# Side-chain swaps in a minibinder against a YbhB/YbcL family protein

The target is a YbhB/YbcL family Raf kinase inhibitor-like protein.

Target sequence: MKLTSSAFEHEGKIPSDYTCDGENRNPPLTISEVPPGTQSLVLIMDDPDVPKHLREDGMWDHWVVFNMPPDLREIKEGEEPRGTHGIGTGGNTEYFGPCPPDREHRYFFKLYALDTKLDLEQKATKLQVERAMEEHILDKSELMGRYERK

Starting binder sequence: RFNYRLYPRKRYRRVLRWYRRLSGAYLKLLYKAGYFSEEEVRQIAKNKGMSDEDINVFMDMIKS

Predicted complex (target, then binder):
């Protein structure tokens, strides 16, 4: 399974349009090579580079979407995908883009193909989604982008 | 403490939706920690398309 963007390459820089320095909208994403038997998709975007004195685990969850249709192949720029919207660390139920306070941070877009739908409500956390996915993951892919504010 | 009663009900509801969209807890954390100035938080909200009047209410939520 592959997750890519037409706006940036894996390990490349995220354009400011998709960050707090711009319109703060989700980037375009393309999904391919989804395994047979997939019943739902999960997309999680997180940042592991948060200063430890602000967050003990150094982590911020920017985007959590689950129970996306298994035939989804395109997420258009600025358009939230169909599915159930979880809650990010900052209380958002939609995309919130890179806004690093101190230095360049890495932002990981993680895509999971599941053999089931998850029995979770709206505003489920990343942790709840990850626990519910255990033993149901058929494949995983990752797209990483970098961003630093000037 | 944020006092929602100081504002028209429609403005409060609209700004609360923006607060959720802009990861308000994140911006509040960074503002209170001294990483972001009030001007920077206001510019982030303005970049997303908030009106100046709504940004005033938003900033009160951030400061609360």
């Amino acid at each position: 399974m592959k997750l890519t963007s037409s706006a940036f390459e894996h390990e490349g820089k995220i354009p400011s349009d998709y960050t707090c320095d711009g319109e703060n909208r989700n980037p375009p994403l393309t999904i391919s090579e989804v395994p047979p038997g997939t019943q739902s998709l999960v997309l999680i975007m997180d940042d592991p580079d948060v200063p430890k004195h602000l967050r003990e685990d150094g982590m911020w969850d920017h985007w959590v979407v689950f129970n996306m249709p298994p035939d989804l192949r395109e997420i258009k720029e600025g358009e939230e995908p169909r599915g159930t919207h979880g809650i990010g660390t900052g209380g958002n139920t939609e995309y919130f883009g890179p806004c690093p306070p101190d230095r360049e941070h890495r932002y990981f877009f993680k895509l999971y193909a599941l053999d089931t739908k998850l029995d979770l409500e709206q505003k489920a956390t990343k942790l709840q989604v990850e626990r519910a996915m255990e033993e149901h993951i058929l494949d995983k892919s990752e797209l990483m982008g970098r961003y630093e504010r000037k | 403490r944020f006092n929602y009663r100081l504002y028209p009900r429609k403005r409060y509801r609209r700004v609360l939706r923006w607060y959720r969209r802009l990861s308000g807890a994140y911006l509040k954390l960074l503002y209170k920690a001294g990483y972001f100035s009030e001007e920077e938080v206001r510019q982030i909200a303005k970049n997303k398309g908030m009106s100046d009047e709504d940004i005033n209410v938003f900033m009160d939520m951030i400061k609360s």

All structures and binding outcomes here come from computation, with no experiment behind them.

## P8S and A25E

The first mutant combines P8S and A25E, and the modelled interface improves. Binder loop position 8 makes no lasting target contact either way, while Glu25 in helix 2 rests against target Gly90 as alanine did. These contacts don't explain the gain or tell us which swap matters. Both are carried forward in the best design so far.

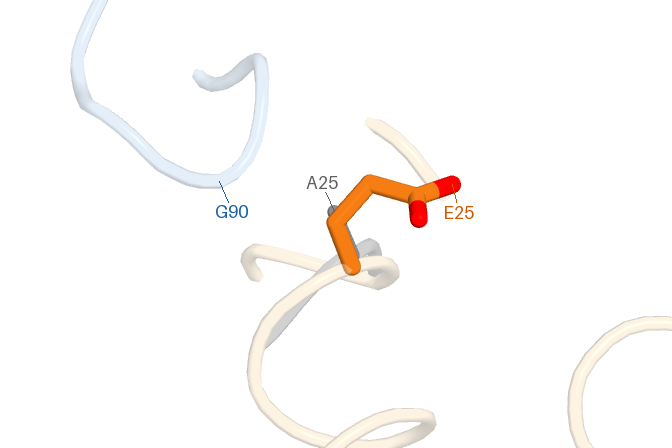
A25E beside target Gly90, with the old side chain gray, the new one orange and the target blue. Throughout, dashed lines are the polar contacts of just the one model drawn; the description keeps to bonds found in a majority of the models.

## R21Q and L22F

Swapping in R21Q and L22F, both in helix 1, leaves the ranking about level. The binder trades its salt bridge to target Glu94 for a hydrogen bond to target Thr93, while Phe22 packs against target Asn24 and Phe96, which leucine only grazed. A loss and a gain may be cancelling. Neither swap is kept.

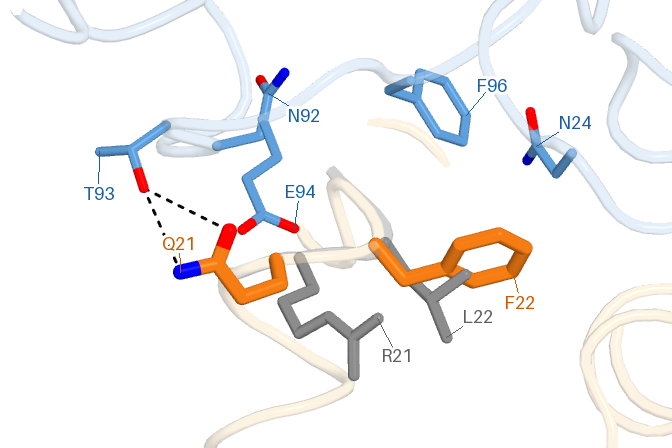
R21Q and L22F with target Asn24, Thr93, Glu94 and Phe96.

## Y35M

On its own, Y35M is predicted to bind worse. The binder's loop residue Tyr35 hydrogen-bonds to target His53 and lies against His53, Leu54 and Pro101. Methionine keeps the two greasy neighbours but loses His53, so a polar tip may be useful here. A backbone hydrogen bond between binder Arg20 and target Asn92 also disappears.

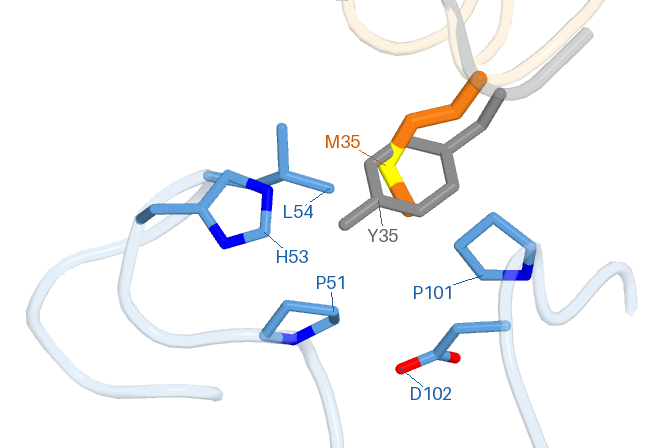
Y35M near target His53, Leu54 and Pro101.

## Y35E

Y35E ranks about the same as the best design so far and is not adopted. Glutamate preserves the hydrogen bond to target His53 and the packing against Leu54 and Pro101, suggesting that the ring is dispensable. Elsewhere, binder Lys48 gains a hydrogen bond to the backbone of target Glu23, and binder Arg20 loses its bond to target Asn92.

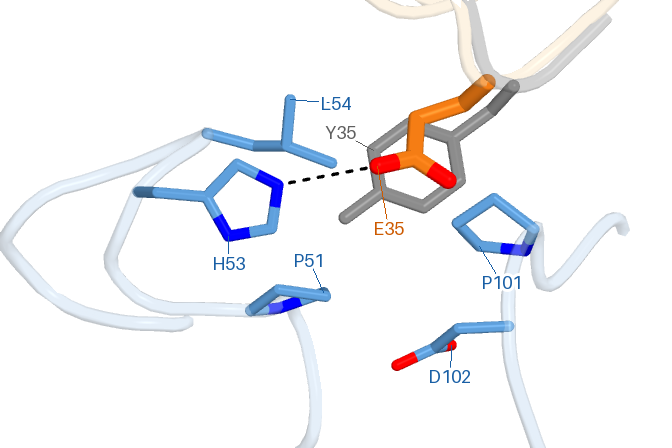
Y35E near target His53, Leu54 and Pro101.

## L29W and I44V

With L29W and I44V, the modelled interface deteriorates sharply. In binder helix 2, Trp29 keeps leucine's contact with target Leu54 and extends to Arg55 and Trp60. In helix 3, Val44 still meets target Cys20. Binder Ser23 even gains a hydrogen bond to target Asn92. The indole may be too bulky, or valine too short, but the contacts alone don't explain the drop.

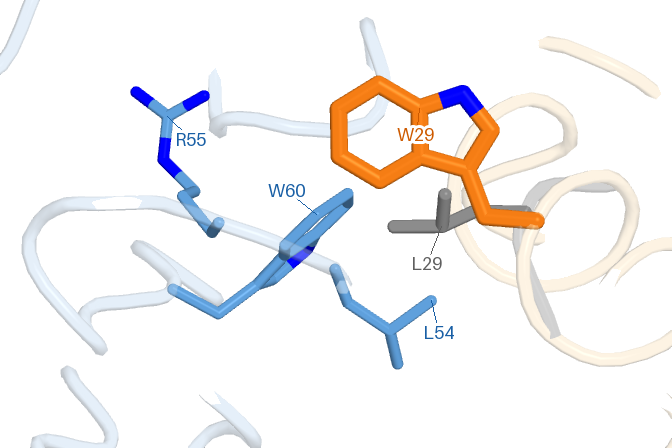
L29W with target Leu54, Arg55 and Trp60.

## S23G and E25A

The pair S23G and E25A is expected to reduce affinity. The binder's loop residue Ser23 hydrogen-bonds to target Trp60 and leans on Phe96, whereas glycine loses that bond and most of the packing. Position 25 touches target Gly90 either way. The cost could come from a looser loop, from undoing the earlier glutamate swap, or both.

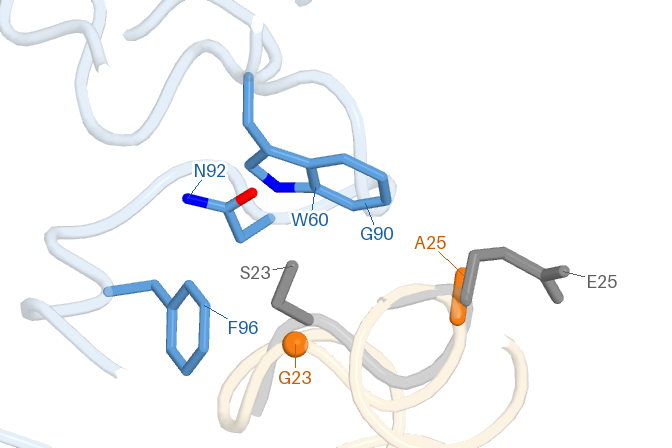
S23G and E25A with target Trp60, Gly90 and Phe96.

## E25K and Y26H

The mutant carrying E25K and Y26H ranks far lower, and its placement is too uncertain to read new contacts. Beforehand, Tyr26 in binder helix 2 sits against target Trp60, Phe96 and Cys99 and hydrogen-bonds to the Cys99 backbone. Smaller, more polar histidine probably suits this hydrophobic patch poorly, although the charge reversal beside target Gly90 may contribute.

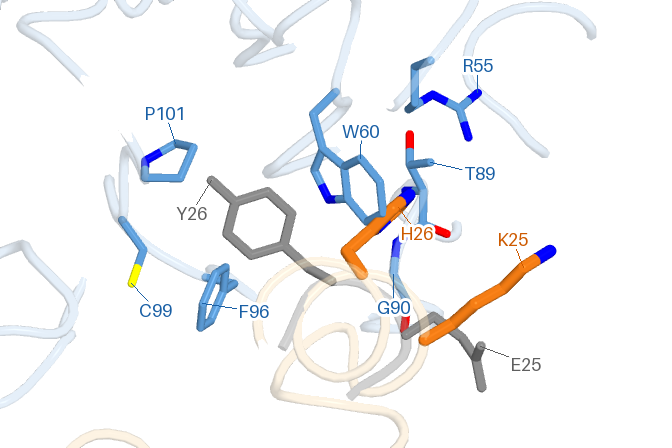
Y26H and E25K laid onto the earlier design's pose, near target Trp60, Gly90, Phe96 and Cys99.

## Y26V and Y35K

Replacing two binder tyrosines through Y26V and Y35K gives much worse predicted binding, with no reliable docking arrangement. Valine has neither the ring that covers target Trp60 and Phe96 nor a hydroxyl for the Cys99 backbone. Lysine simultaneously replaces the partner of target His53, so the two effects can't be separated.

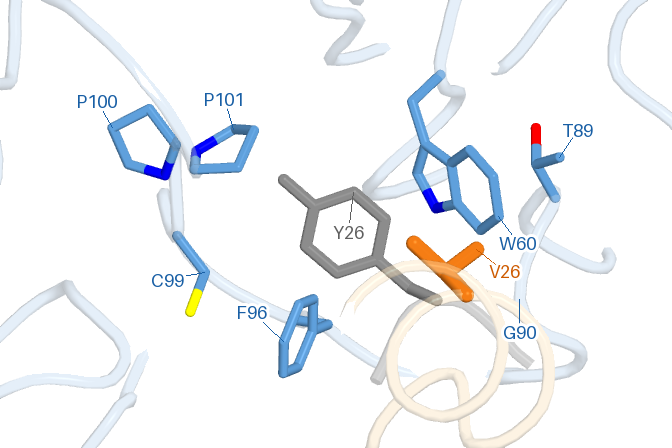
Y26V laid onto the earlier design's pose, among target Trp60, Phe96 and Cys99.

## Y26V and Y35D

Pairing Y26V with Y35D also ranks far lower, again without a trustworthy bound structure. Opposite charges at binder position 35 thus fare alike, while glutamate alone was tolerated there. That points toward the loss of Tyr26 from the target's aromatic patch, though Y26V is never tested alone.

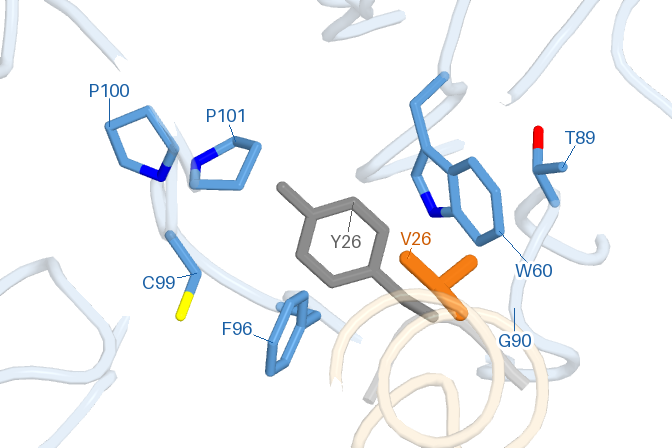
Y26V from this pair, overlaid on the earlier design's pose with target Trp60, Phe96 and Cys99.

## L22F and S23T

The modelled interface deteriorates with L22F and S23T. Binder Phe22 again adds packing against target Asn24 and Phe96. Thr23 stays on target Phe96 but lacks serine's hydrogen bond to Trp60, perhaps because its extra methyl group reorients the hydroxyl. Since L22F was earlier part of a neutral pair, threonine is the likelier cause.

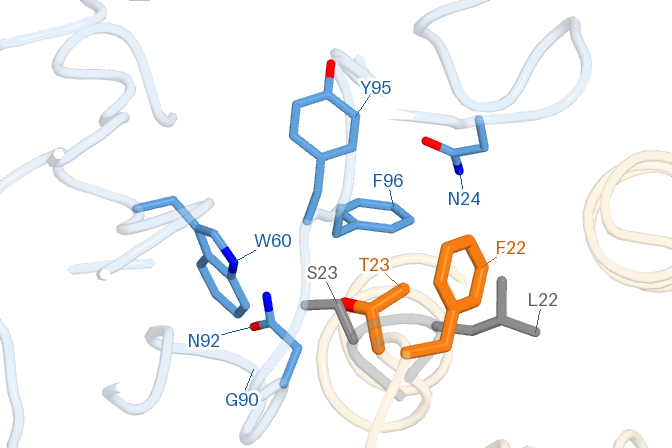
S23T and L22F with target Asn24, Trp60 and Phe96.

## L22I and I44R

Together, L22I and I44R are expected to reduce affinity greatly. Binder Ile22 only brushes target Phe96. Arg44 retains the contact with target Cys20 and adds a salt bridge to Asp21, but brings its positive charge close to target Arg149. Binder Asn47 also loses its hydrogen bond to the Cys20 backbone, and binder Phe36 leaves target Pro101. Repulsion and crowding plausibly outweigh the new ion pair.

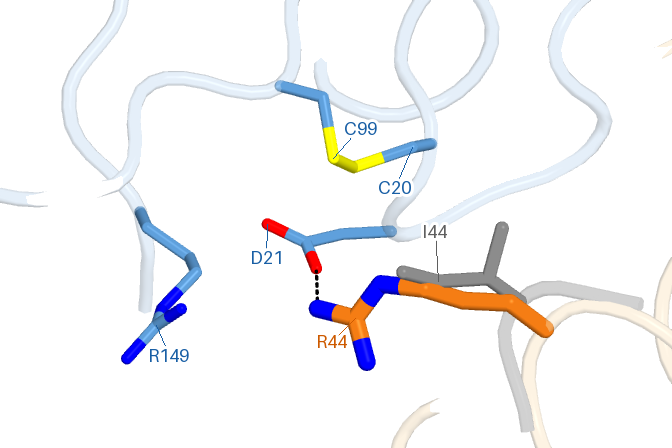
I44R with target Cys20, Asp21 and Arg149.

## E40T

The single swap E40T is predicted to bind better. Surprisingly, it removes a salt bridge from binder helix 3 to target Arg149, which threonine hardly reaches. Binder Lys48 gains its bond to the target Glu23 backbone and binder Arg20 loses its bond to target Asn92, but that exchange also occurs in mutants that don't improve. The contacts therefore leave the gain unexplained. E40T joins P8S and A25E in the best design so far.

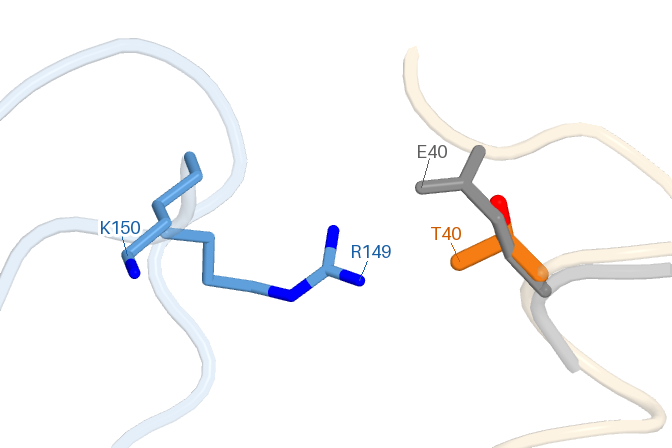
E40T beside target Arg149 and Lys150.

## L27F

Adding L27F makes the design rank far lower. Leu27 in binder helix 2 only skims target Phe96 and Cys99, and phenylalanine packs against both, yet binder Phe36 loses contact with target Arg149. The larger ring may be wedging the neighbouring surfaces apart, a reminder that more local contact can come at the expense of overall fit.

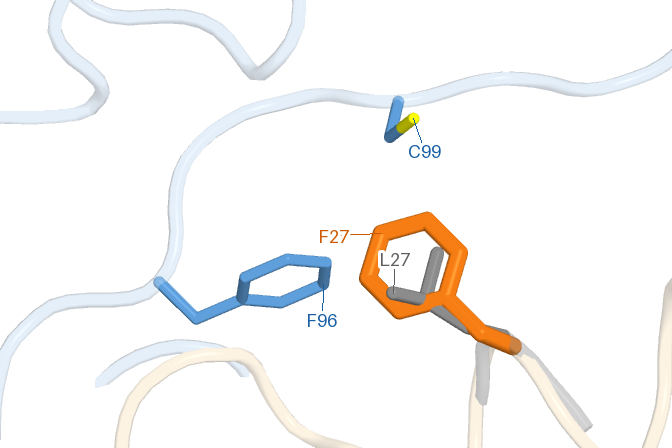
L27F with target Phe96 and Cys99.

## R20H and Y35S

Predicted binding is essentially unchanged by R20H and Y35S, and neither is kept. Position 20 in binder helix 1 stays at the fringe, near target Gly91 and Asn92. Ser35 gives up the hydrogen bond to target His53 and nearly all of tyrosine's packing. That bond thus appears optional, and its loss alone is unlikely to explain Y35M. This site may simply accept some polar residues more readily than methionine.

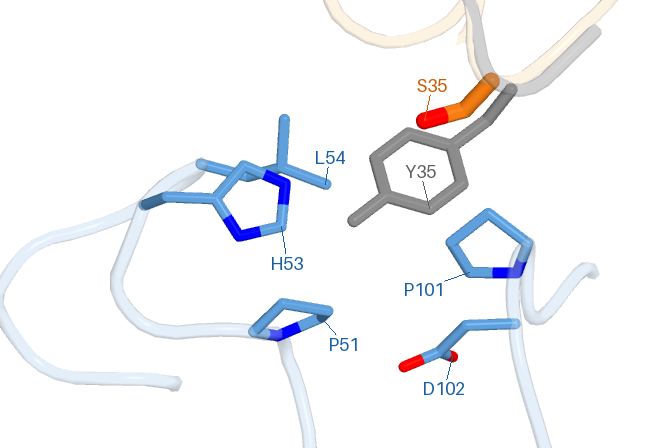
Y35S near target His53, Leu54, Pro101 and Asp102.

## S23H and G24S

S23H with G24S makes the modelled interface much worse. Binder His23 hydrogen-bonds to target Trp60 and Asn92 and packs more widely than serine, while the backbones of binder Ser24 and Glu25 bond to target Gly90. However, binder Tyr26 loses target Phe96, and binder Asn47 and Lys48 lose their bonds to target Asp21 and Glu23. The added bulk seems to shift the binder off its established contacts.

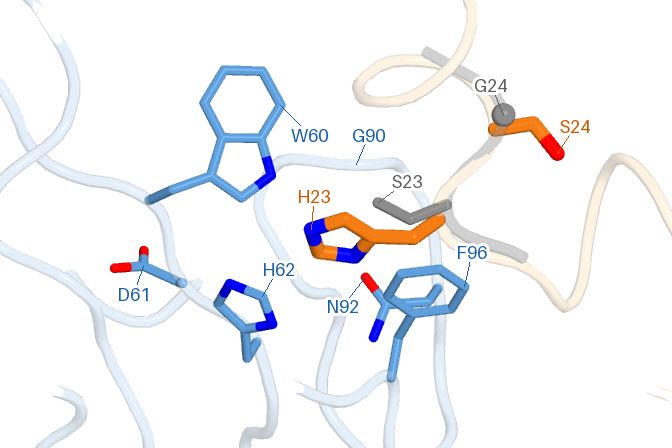
S23H and G24S with target Trp60, His62, Gly90, Asn92 and Phe96.

## Y26F and I44V

The conservative swaps Y26F and I44V rank lower. Binder Phe26 still covers target Trp60, Phe96 and Cys99, but has no hydroxyl to bond to the Cys99 backbone. Val44 stays on target Cys20, while binder Tyr35, Phe36 and Lys48 each lose a contact. The hydroxyl probably matters, though both mutants containing I44V fall in rank, so valine may share responsibility.

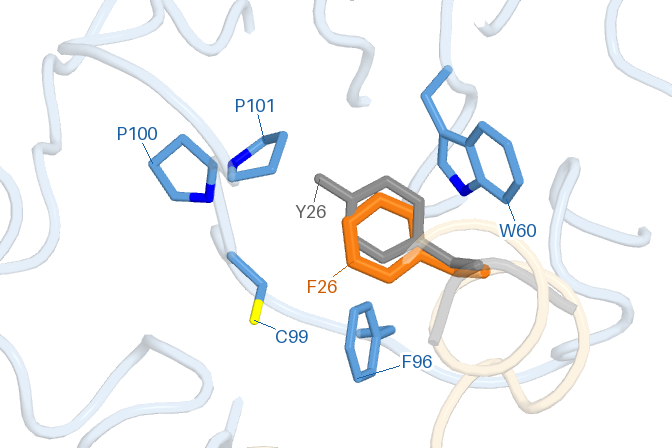
Y26F among target Trp60, Phe96 and Cys99.

## S23W and Y35L

A large loss of affinity is predicted for S23W with Y35L. Binder Trp23 reaches beyond target Phe96 to Asn24 and Asn92, while Leu35 keeps target Leu54 and Pro101 but loses His53 and Asp102. Either could hurt, since bulk at position 23 echoes the histidine mutant and a nonpolar residue at 35 echoes methionine.

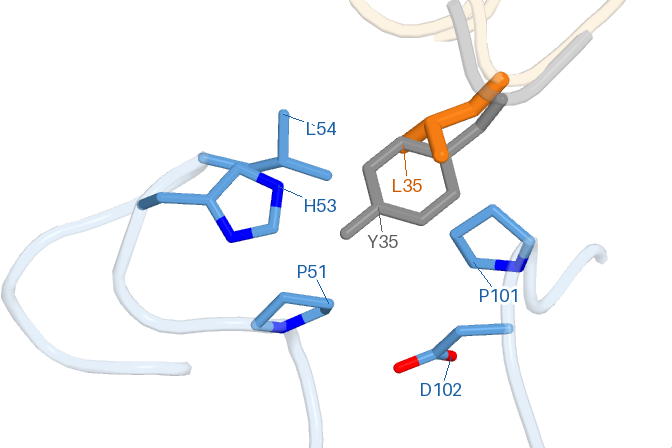
Y35L near target His53, Leu54, Pro101 and Asp102.

## The design with P8S, A25E and E40T

The overall best design carries P8S, A25E and E40T. It ranks far higher than the start, and its interface is modelled with confidence.

Final binder sequence: RFNYRLYSRKRYRRVLRWYRRLSGEYLKLLYKAGYFSEETVRQIAKNKGMSDEDINVFMDMIKS

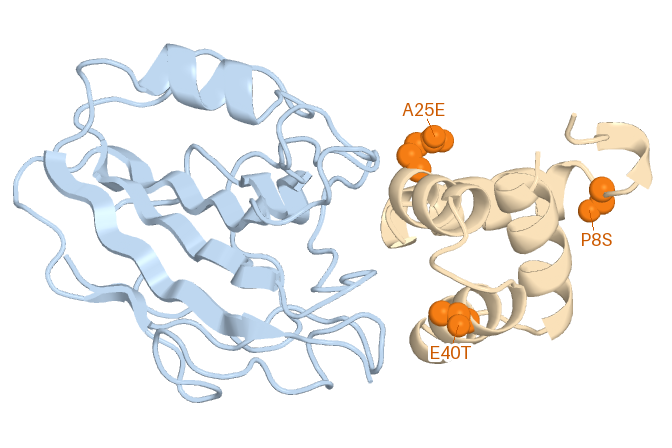
The whole final complex, with the target pale blue, the binder pale orange and side chains that differ from the start as orange spheres.

The predictions favor tyrosine at binder position 26, with its ring against target Trp60, Phe96 and Cys99 and a hydrogen bond to the Cys99 backbone. Around it, they favor moderate bulk, with serine at 23, leucines at 27 and 29, and isoleucine at 44 against target Cys20. Position 35 keeps tyrosine but tolerates glutamate, and serine alongside R20H. Threonine is preferred to glutamate at 40, and Glu25 is favored in combination with Ser8.

The remaining contacts are retained without being tested individually. Binder Leu30 and Phe36 supply hydrophobic packing around target Pro101, binder Arg21 pairs with target Glu94, and binder Asn47 and Lys48 hydrogen-bond to the target's loop backbone between Cys20 and Asn24.

The predictions argue against replacing binder Tyr26, enlarging position 27 or putting methionine at 35. On the less direct evidence of paired swaps, they also discourage bulky residues at 23 or 29 and a positive charge at 44, next to target Arg149.